A tryptophan on a helix near the N terminus is the most distinctive residue of this site on cytidine deaminase from Mycoplasma genitalium. Beside it lie strands rich in aromatic side chains and a loop bearing an asparagine. The binder is a nanobody, and residues are numbered sequentially along each chain.

Target sequence: MKVNLEWIIKQLQMIVKRAYTPFSNFKVACMIIANNQTFFGVNIENSSFPVTLCAERSAIASMVTSGHRKIDYVFVYFNTKNKSNSPCGMCRQNLLEFSHQKTKLFCIDNDSSYKQFSIDELLMNGFKKS

Starting nanobody: EVQLVESGGGVVQPGGSLRLSCAASGFTISKSWMYWYRQAAGIERELIASINPLDVTDYADSVKGRFTISRDNSENTMYLQMNSLRAEDTGLYYCVKQDFGPGFPEDAEHVWGQGTLVTVSS

Computed backbone of the complex, before any changes:
């Protein structure tokens, strides 16, 4: 039996409801795999805009607190009708800090469709329209 | 180094109960995606229960309401409580860990235990 990506997406759909988004209602969930362990995050908005925490940084905080600093996989689920979503520049830069040559990013839209990106695509502005 | 050891299988009468255990080593079970599969003779392995790192569970229709997946994170052990057992539940039961190897998502291998046999017969 190979990896069941459907189960991962199903869990992200459940977790994303935990996001705190009273201002935008734009909910995002992130799952990071480091050293074959799983770390989650959701976005946490603040009425003071600069204090808002993205889902990716929330997941990174959990990973680092648990003693891991090397991301193998990132799954970002965007609960919005917009398509072709990707991490913002700030979140991308935070992900790059802990990424390596084989790190993979999965950007998942609310219809369960996804795009996969490598670290080279993140580093060399491989995200067109991100 | 990653190992999964199942136990608790045996012979039980229809309507009976068994509790399977899966002792995990070399990884943290609470941070992993874990599954129970079963295999009856001549049939492909069937996914019957799953639990994720946030304790969200799911079950195959054939076992829903009768089987319960759980884990004890302090003992790094996963369980399958099987109630109201039927003859069709007879088979080899595997504890399985999701691996996120280089071939993910297309060709990553799971980590499998050796299995524990459950026989439901009168």
């Amino acid at each position: 039996m190979k990896v069941n990506l459907e189960w991962i997406i199903k869990q992200l759909q459940m977790i994303v409801k935990r996001a705190y988004t009273p201002f935008s209602n734009f909910k995002v969930a992130c799952m990071i795999i480091a050293n074959n362990q799983t770390f989650f995050g959701v976005n946490i908005e603040n009425s003071s805009f600069p204090v808002t925490l993205c889902a990716e940084r929330s997941a990174i905080a959990s990973m680092v607190t648990s003693g891991h600093r090397k991301i193998d996989y990132v799954f970002v689920y965007f609960n919005t009708k917009n398509k072709s979503n990707s991490p913002c520049g700030m979140c991308r830069q935070n992900l790059l800090e802990f990424s390596h040559q084989k790190t993979k990013l999965f950007c998942i839209d609310n219809d369960s469709s996804y795009k996969q990106f490598s670290i080279d695509e993140l580093l060399m502005n491989g995200f067109k329209k991100s | 180094e990653v190992q999964l050891v199942e136990s608790g299988g045996g012979v039980v009468q229809p309507g009976g109960s068994l509790r399977l255990s899966c002792a995990a080593s070399g990884f943290t079970i609470s941070k992993s995606w874990m599954y129970w599969y079963r295999q009856a003779a001549g049939i492909e392995r069937e996914l019957i229960a799953s639990i994720n790192p946030l304790d969200v569970t799911d079950y195959a229709d054939s076992v829903k309401g009768r089987f319960t997946i759980s884990r004890d994170n302090s003992e790094n052990t996963m369980y399958l409580q099987m109630n109201s057992l039927r003859a069709e539940d007879t088979g080899l039961y595997y504890c399985v860990k999701q691996d996120f190897g280089p071939g993910f998502p297309e060709d990553a291998e799971h980590v499998w235990g050796q299995g524990t046999l459950v026989t439901v017969s009168s």

The structures and binding effects here are a prediction model's presumably sensible guesses, and none has been measured.

At the start, the binder's CDR1 lies along target residues Gln37 to Phe39 and places Trp33 against that tryptophan, Trp7. CDR2 meets the target's Gln11, Ile15 and Phe40, while CDR3 covers Asn36 and an aromatic patch of Tyr73, Phe75 and Phe106. Each trial is built on the best design so far, the parent, and compared with it.

Trial 1 swaps in Pro105Leu, and by the model the binder is about as likely to bind as before. In CDR3, the proline rests on the target's Leu5 and Phe106, whereas leucine reaches across Tyr73, Phe75 and Phe106. The pose shifts, however, and binder Lys31 loses its contact with target Gln37 and its backbone hydrogen bonds to Thr38. Gains and losses may cancel, and the parent stays.

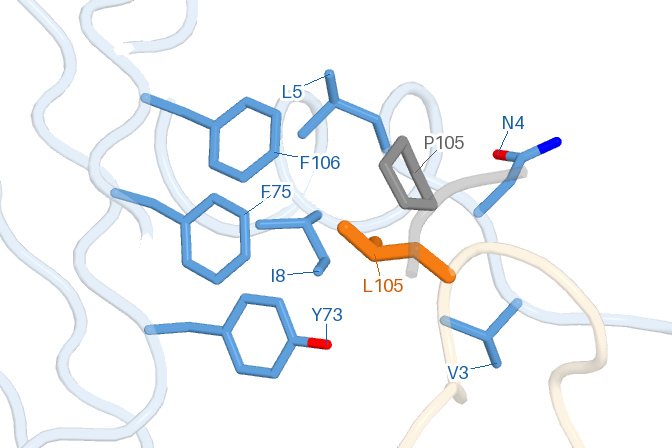
Pro105Leu near target Leu5, Tyr73, Phe75 and Phe106, with the old side chain gray, the new one orange and target residues blue. Dashes in these pictures mark polar contacts in a single prediction; only those that persist from model to model count as bonds in the text.

Trial 2 combines Lys31Asn, Pro105Leu and Ala108Ile, giving a design the model finds more likely to bind. In CDR1, Asn31 keeps lysine's backbone pairing with target Thr38, and its short amide adds a hydrogen bond to Gln37. The pose shifts, with Leu105 covering the aromatic patch and target Val3 and pairing its backbone with Asn4. Neither residue at binder position 108 has a steady partner here. Holding both ends of the site at once may explain the gain, though no single swap can be credited. All three carry forward.

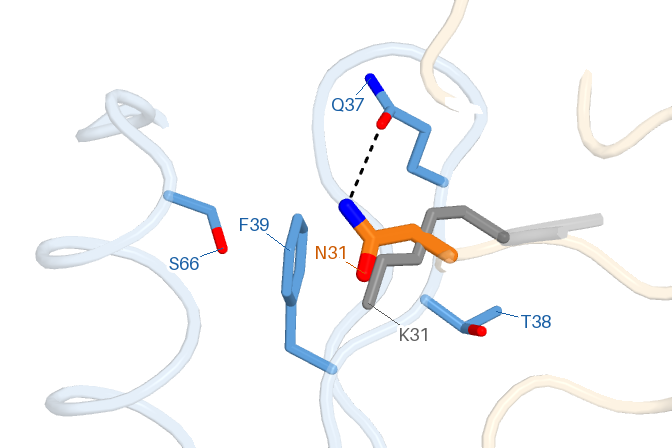
Lys31Asn beside target Gln37, Thr38 and Phe39.

With Asn31Met, Pro53Trp and Phe100Leu, trial 3 is predicted to be far less likely to bind. In the parent, Asn31 bonds to target Gln37, Pro53 in CDR2 leans on target Phe40, and Phe100 in CDR3 sits among the target's Trp7, Ile33, Asn36 and Thr38. The variant has no reliable pose, so the lost amide, the added bulk and the missing phenyl ring all remain suspects. None of these swaps is kept.

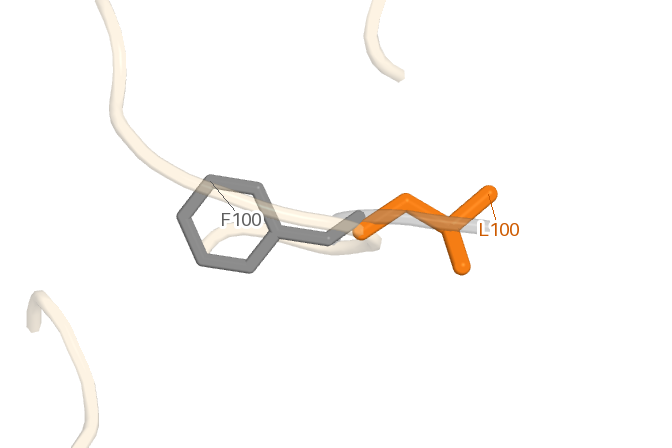
Phe100Leu, with the old binder overlaid on the new pose and no target residue near enough to draw.

Trial 4, Glu106Gln, makes binding more likely, by the model. This CDR3 position touches the target's Met1 either way, but glutamine adds a hydrogen bond to the backbone of Lys2. An amide can donate to a backbone carbonyl where a carboxylate of similar size cannot, which plausibly explains the gain. This design becomes the parent.

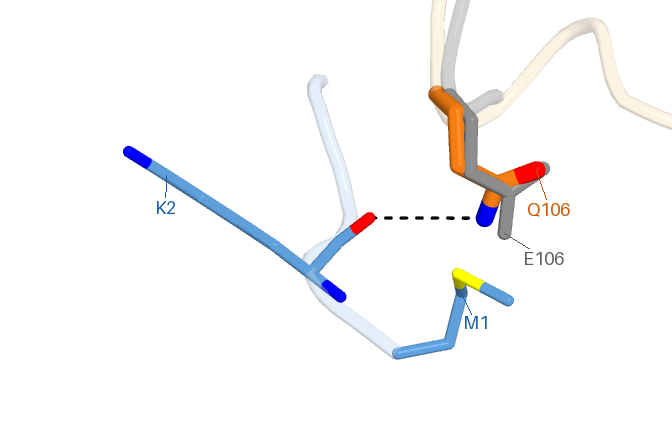
Glu106Gln next to target Met1 and Lys2.

In trial 5, Gln98Asn leaves the modelled binder far less likely to bind. The parent's Gln98, in CDR3, lies against target Trp7. Asparagine has the same amide on a chain one carbon shorter, so it may fall short of the ring, although the model cannot place this variant with confidence. Gln98 stays.

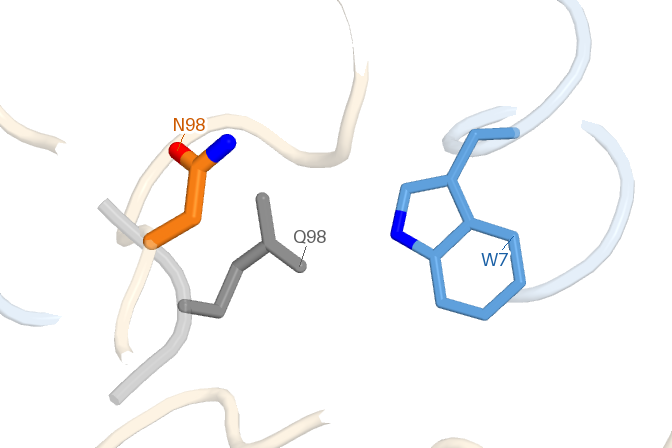
Gln98Asn with target Trp7.

Trial 6 brings Ile108Trp, which the model rates less likely to bind. In the current parent, Ile108 of CDR3 touches target Trp7, while the bulkier tryptophan meets Val3 instead. Contacts appear elsewhere, including binder Leu54 on target Phe40, but Phe27 and Thr28 in CDR1 let go of target Gln37. Those losses may outweigh the gains, and isoleucine is retained.

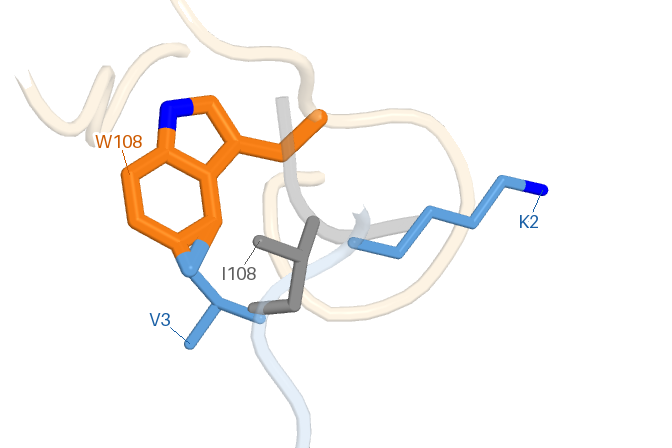
Ile108Trp near target Lys2 and Val3, with the old binder overlaid on the new pose.

Trial 7 makes Trp33Gln, Leu105Tyr and Gln106Trp together, and predicted binding becomes far less likely. The parent's Trp33 spans the target's Trp7, Gln11, Met31, Thr38 and Phe40, a surface glutamine could hardly cover. The other swaps put larger rings where CDR3 meets the aromatic patch and the target's N terminus. No dependable pose emerges, the blame cannot be divided, and the parent stands.

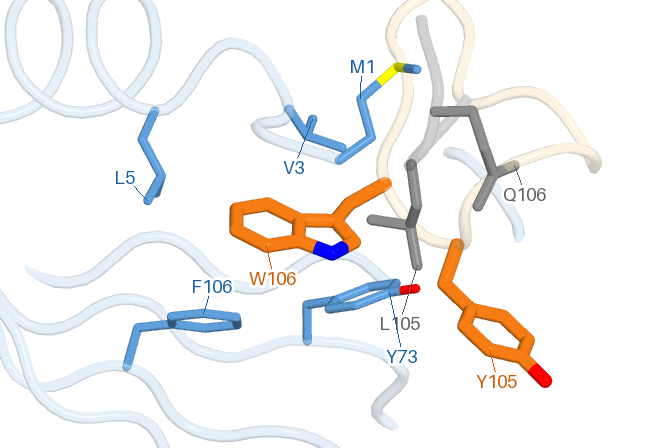
Leu105Tyr and Gln106Trp with target Met1, Val3, Leu5, Tyr73 and Phe106, the old binder superimposed on the new pose.

Leu105Trp, in trial 8, is far less likely to bind according to the model. Leucine fits against the aromatic patch while its backbone bonds to target Asn4. A broad, rigid indole may be too large to allow both, though the variant's pose is too uncertain to show this. Leu105 remains.

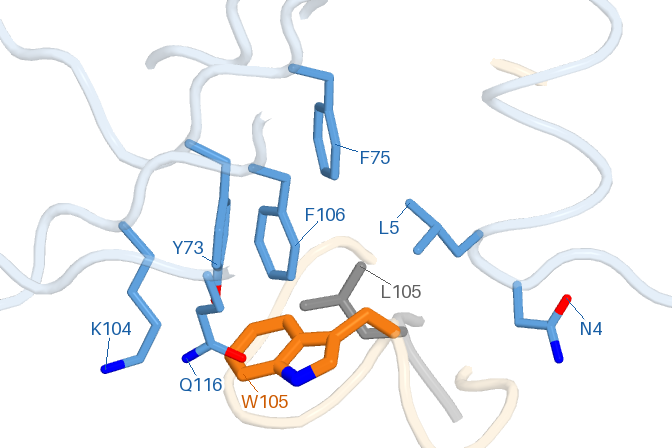
Leu105Trp among target Asn4, Leu5, Tyr73, Phe75 and Phe106.

Trial 9 is Asp99His, and the model judges it less likely to bind. Both side chains hydrogen-bond from CDR3 to target Asn36, so that contact does not explain the drop. Elsewhere, binder Tyr35 gains a bond to target Trp7, but Phe100 stops packing against Asn36 and CDR1 loses part of its hold on Gln37. The cost may therefore be indirect. Aspartate is kept.

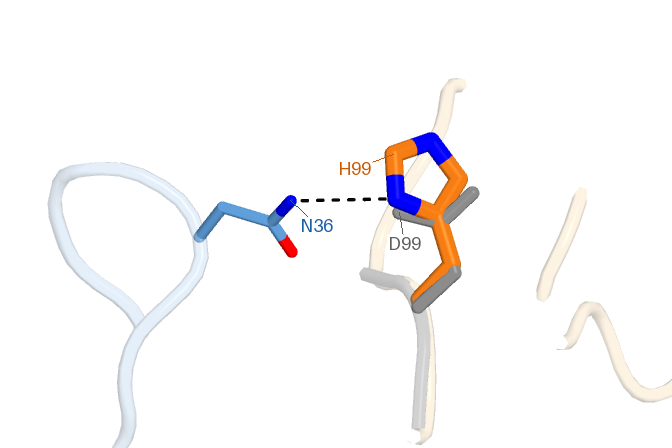
Asp99His beside target Asn36.

For trial 10, Lys97His, the prediction is that binding is far less likely. From the base of CDR3, lysine hydrogen-bonds to both the backbone and the side chain of target Asn36. Histidine is shorter, stiffer and mostly neutral, so it probably cannot do the same. The model finds no convincing pose, and Lys97 stays.

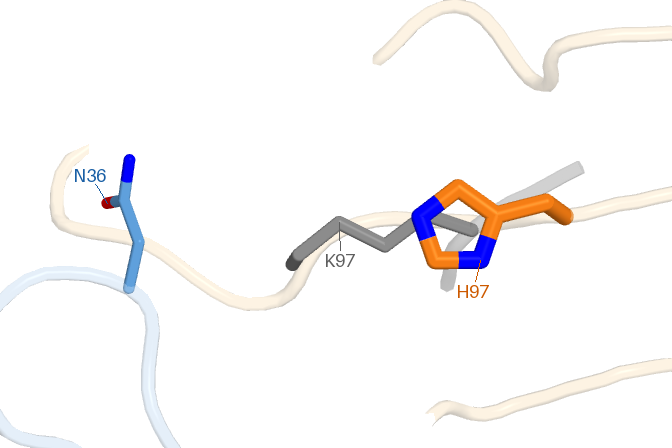
Lys97His with target Asn36.

Trial 11 introduces Gln106Gly and comes out far less likely to bind in the model. Glycine removes the side chain that lies on target Met1 and reaches the backbone of Lys2, and it may also loosen CDR3. Without a trustworthy pose these effects cannot be separated. The swap is dropped.

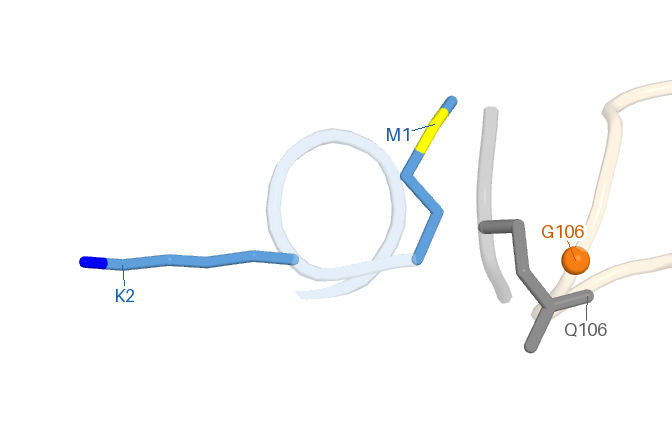
Gln106Gly near target Met1 and Lys2.

Phe27Tyr, Phe104Ile and Gln106Asn make up trial 12, which by the model is far less likely to bind. In the parent, Phe27 touches target Gln37, Phe104 nestles against target Ile33, Tyr73 and Phe75, and Gln106 reaches the N terminus. The swaps add a hydroxyl, remove a ring and shorten an amide side chain, respectively. Any of these could matter, and the variant cannot be placed reliably. The parent is unchanged.

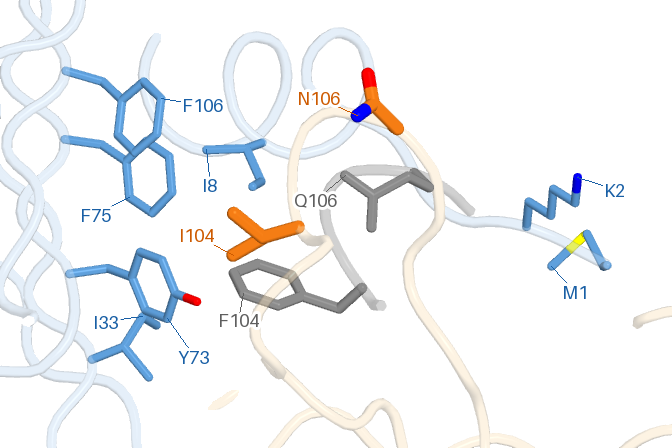
Phe104Ile and Gln106Asn with target Met1, Lys2, Ile33, Tyr73 and Phe75.

Trial 13, Gln98Glu, makes the computed design far less likely to bind. Glutamate has glutamine's length but would bring a negative charge against target Trp7, where shedding its water could be costly. No firm pose results, so glutamine stays. Taken with Gln98Asn, this suggests the position needs both reach and neutrality.

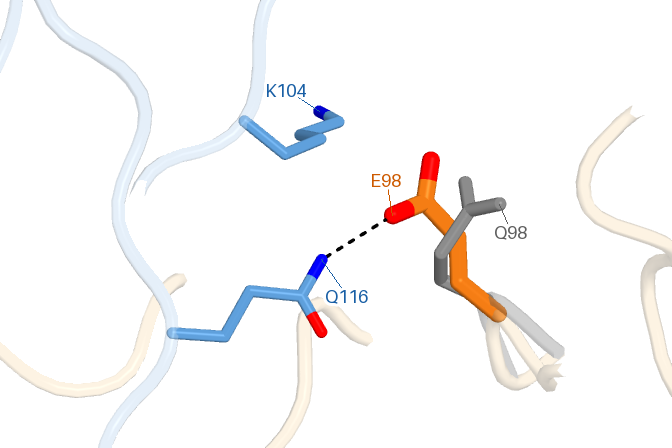
Gln98Glu with target Lys104 and Gln116, the old binder overlaid on the new pose.

In trial 14 the swap is Trp33Tyr, and the model finds the binder more likely to bind. Tyrosine retains the CDR1 packing against target Trp7, Gln11, Thr38 and Phe40, while giving up Met31 and the hydrogen bond to Gln11. Binder Leu54 now reaches Phe40 too. A smaller ring may let CDR2 settle closer, though the contacts explain the gain only partly. The swap is kept.

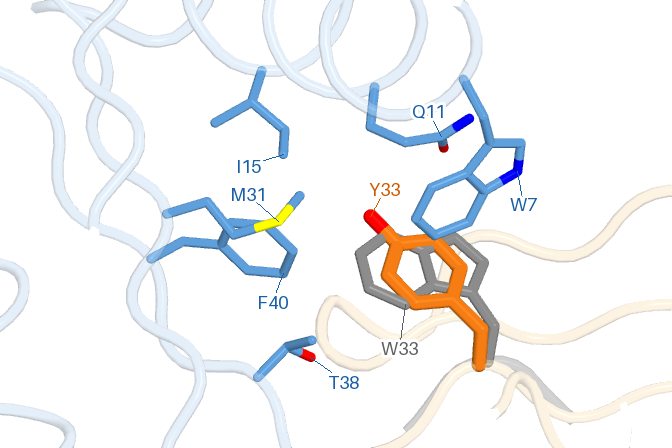
Trp33Tyr among target Trp7, Gln11, Met31, Thr38 and Phe40.

That design is the best overall, carrying Lys31Asn, Trp33Tyr, Pro105Leu, Glu106Gln and Ala108Ile. By the model it is far more likely to bind than the start, and its interface is predicted with confidence.

Final nanobody: EVQLVESGGGVVQPGGSLRLSCAASGFTISNSYMYWYRQAAGIERELIASINPLDVTDYADSVKGRFTISRDNSENTMYLQMNSLRAEDTGLYYCVKQDFGPGFLQDIEHVWGQGTLVTVSS

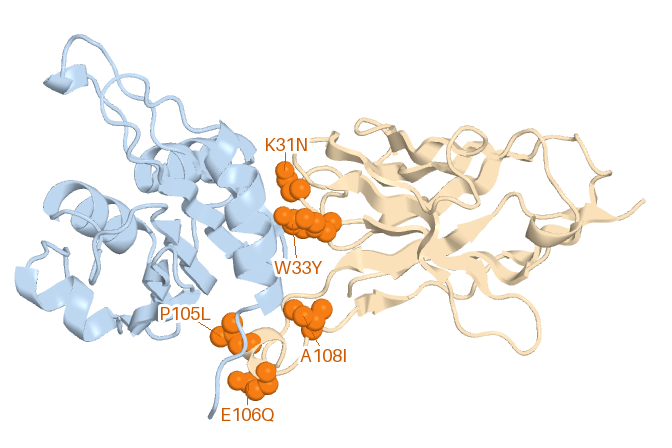
The whole final complex, with the target pale blue, the binder pale orange and side chains that differ from the start as orange spheres.

For this target, the predictions favor surrounding Trp7 with uncharged binder side chains: tyrosine at 33, glutamine at 98, phenylalanine at 100 and isoleucine at 108. The aromatic patch takes the binder's Phe104 and a medium-sized aliphatic residue, Leu105, although that leucine brings no gain alone. The target's Asn36 to Thr38 stretch is held by hydrogen bonds from binder Asn31, Lys97 and Asp99, and its N terminus suits a neutral glutamine at 106. Support for Asn31, Phe100 and Phe104 is less direct, since those positions change only alongside others.

The predictions argue against tryptophan at 105 or 108, negative charge at 98 or 106, histidine at 97 or 99, and cutting back either glutamine. They favor side chains sized to let CDR1 stay on the Gln37 strand while CDR3 covers the aromatic patch.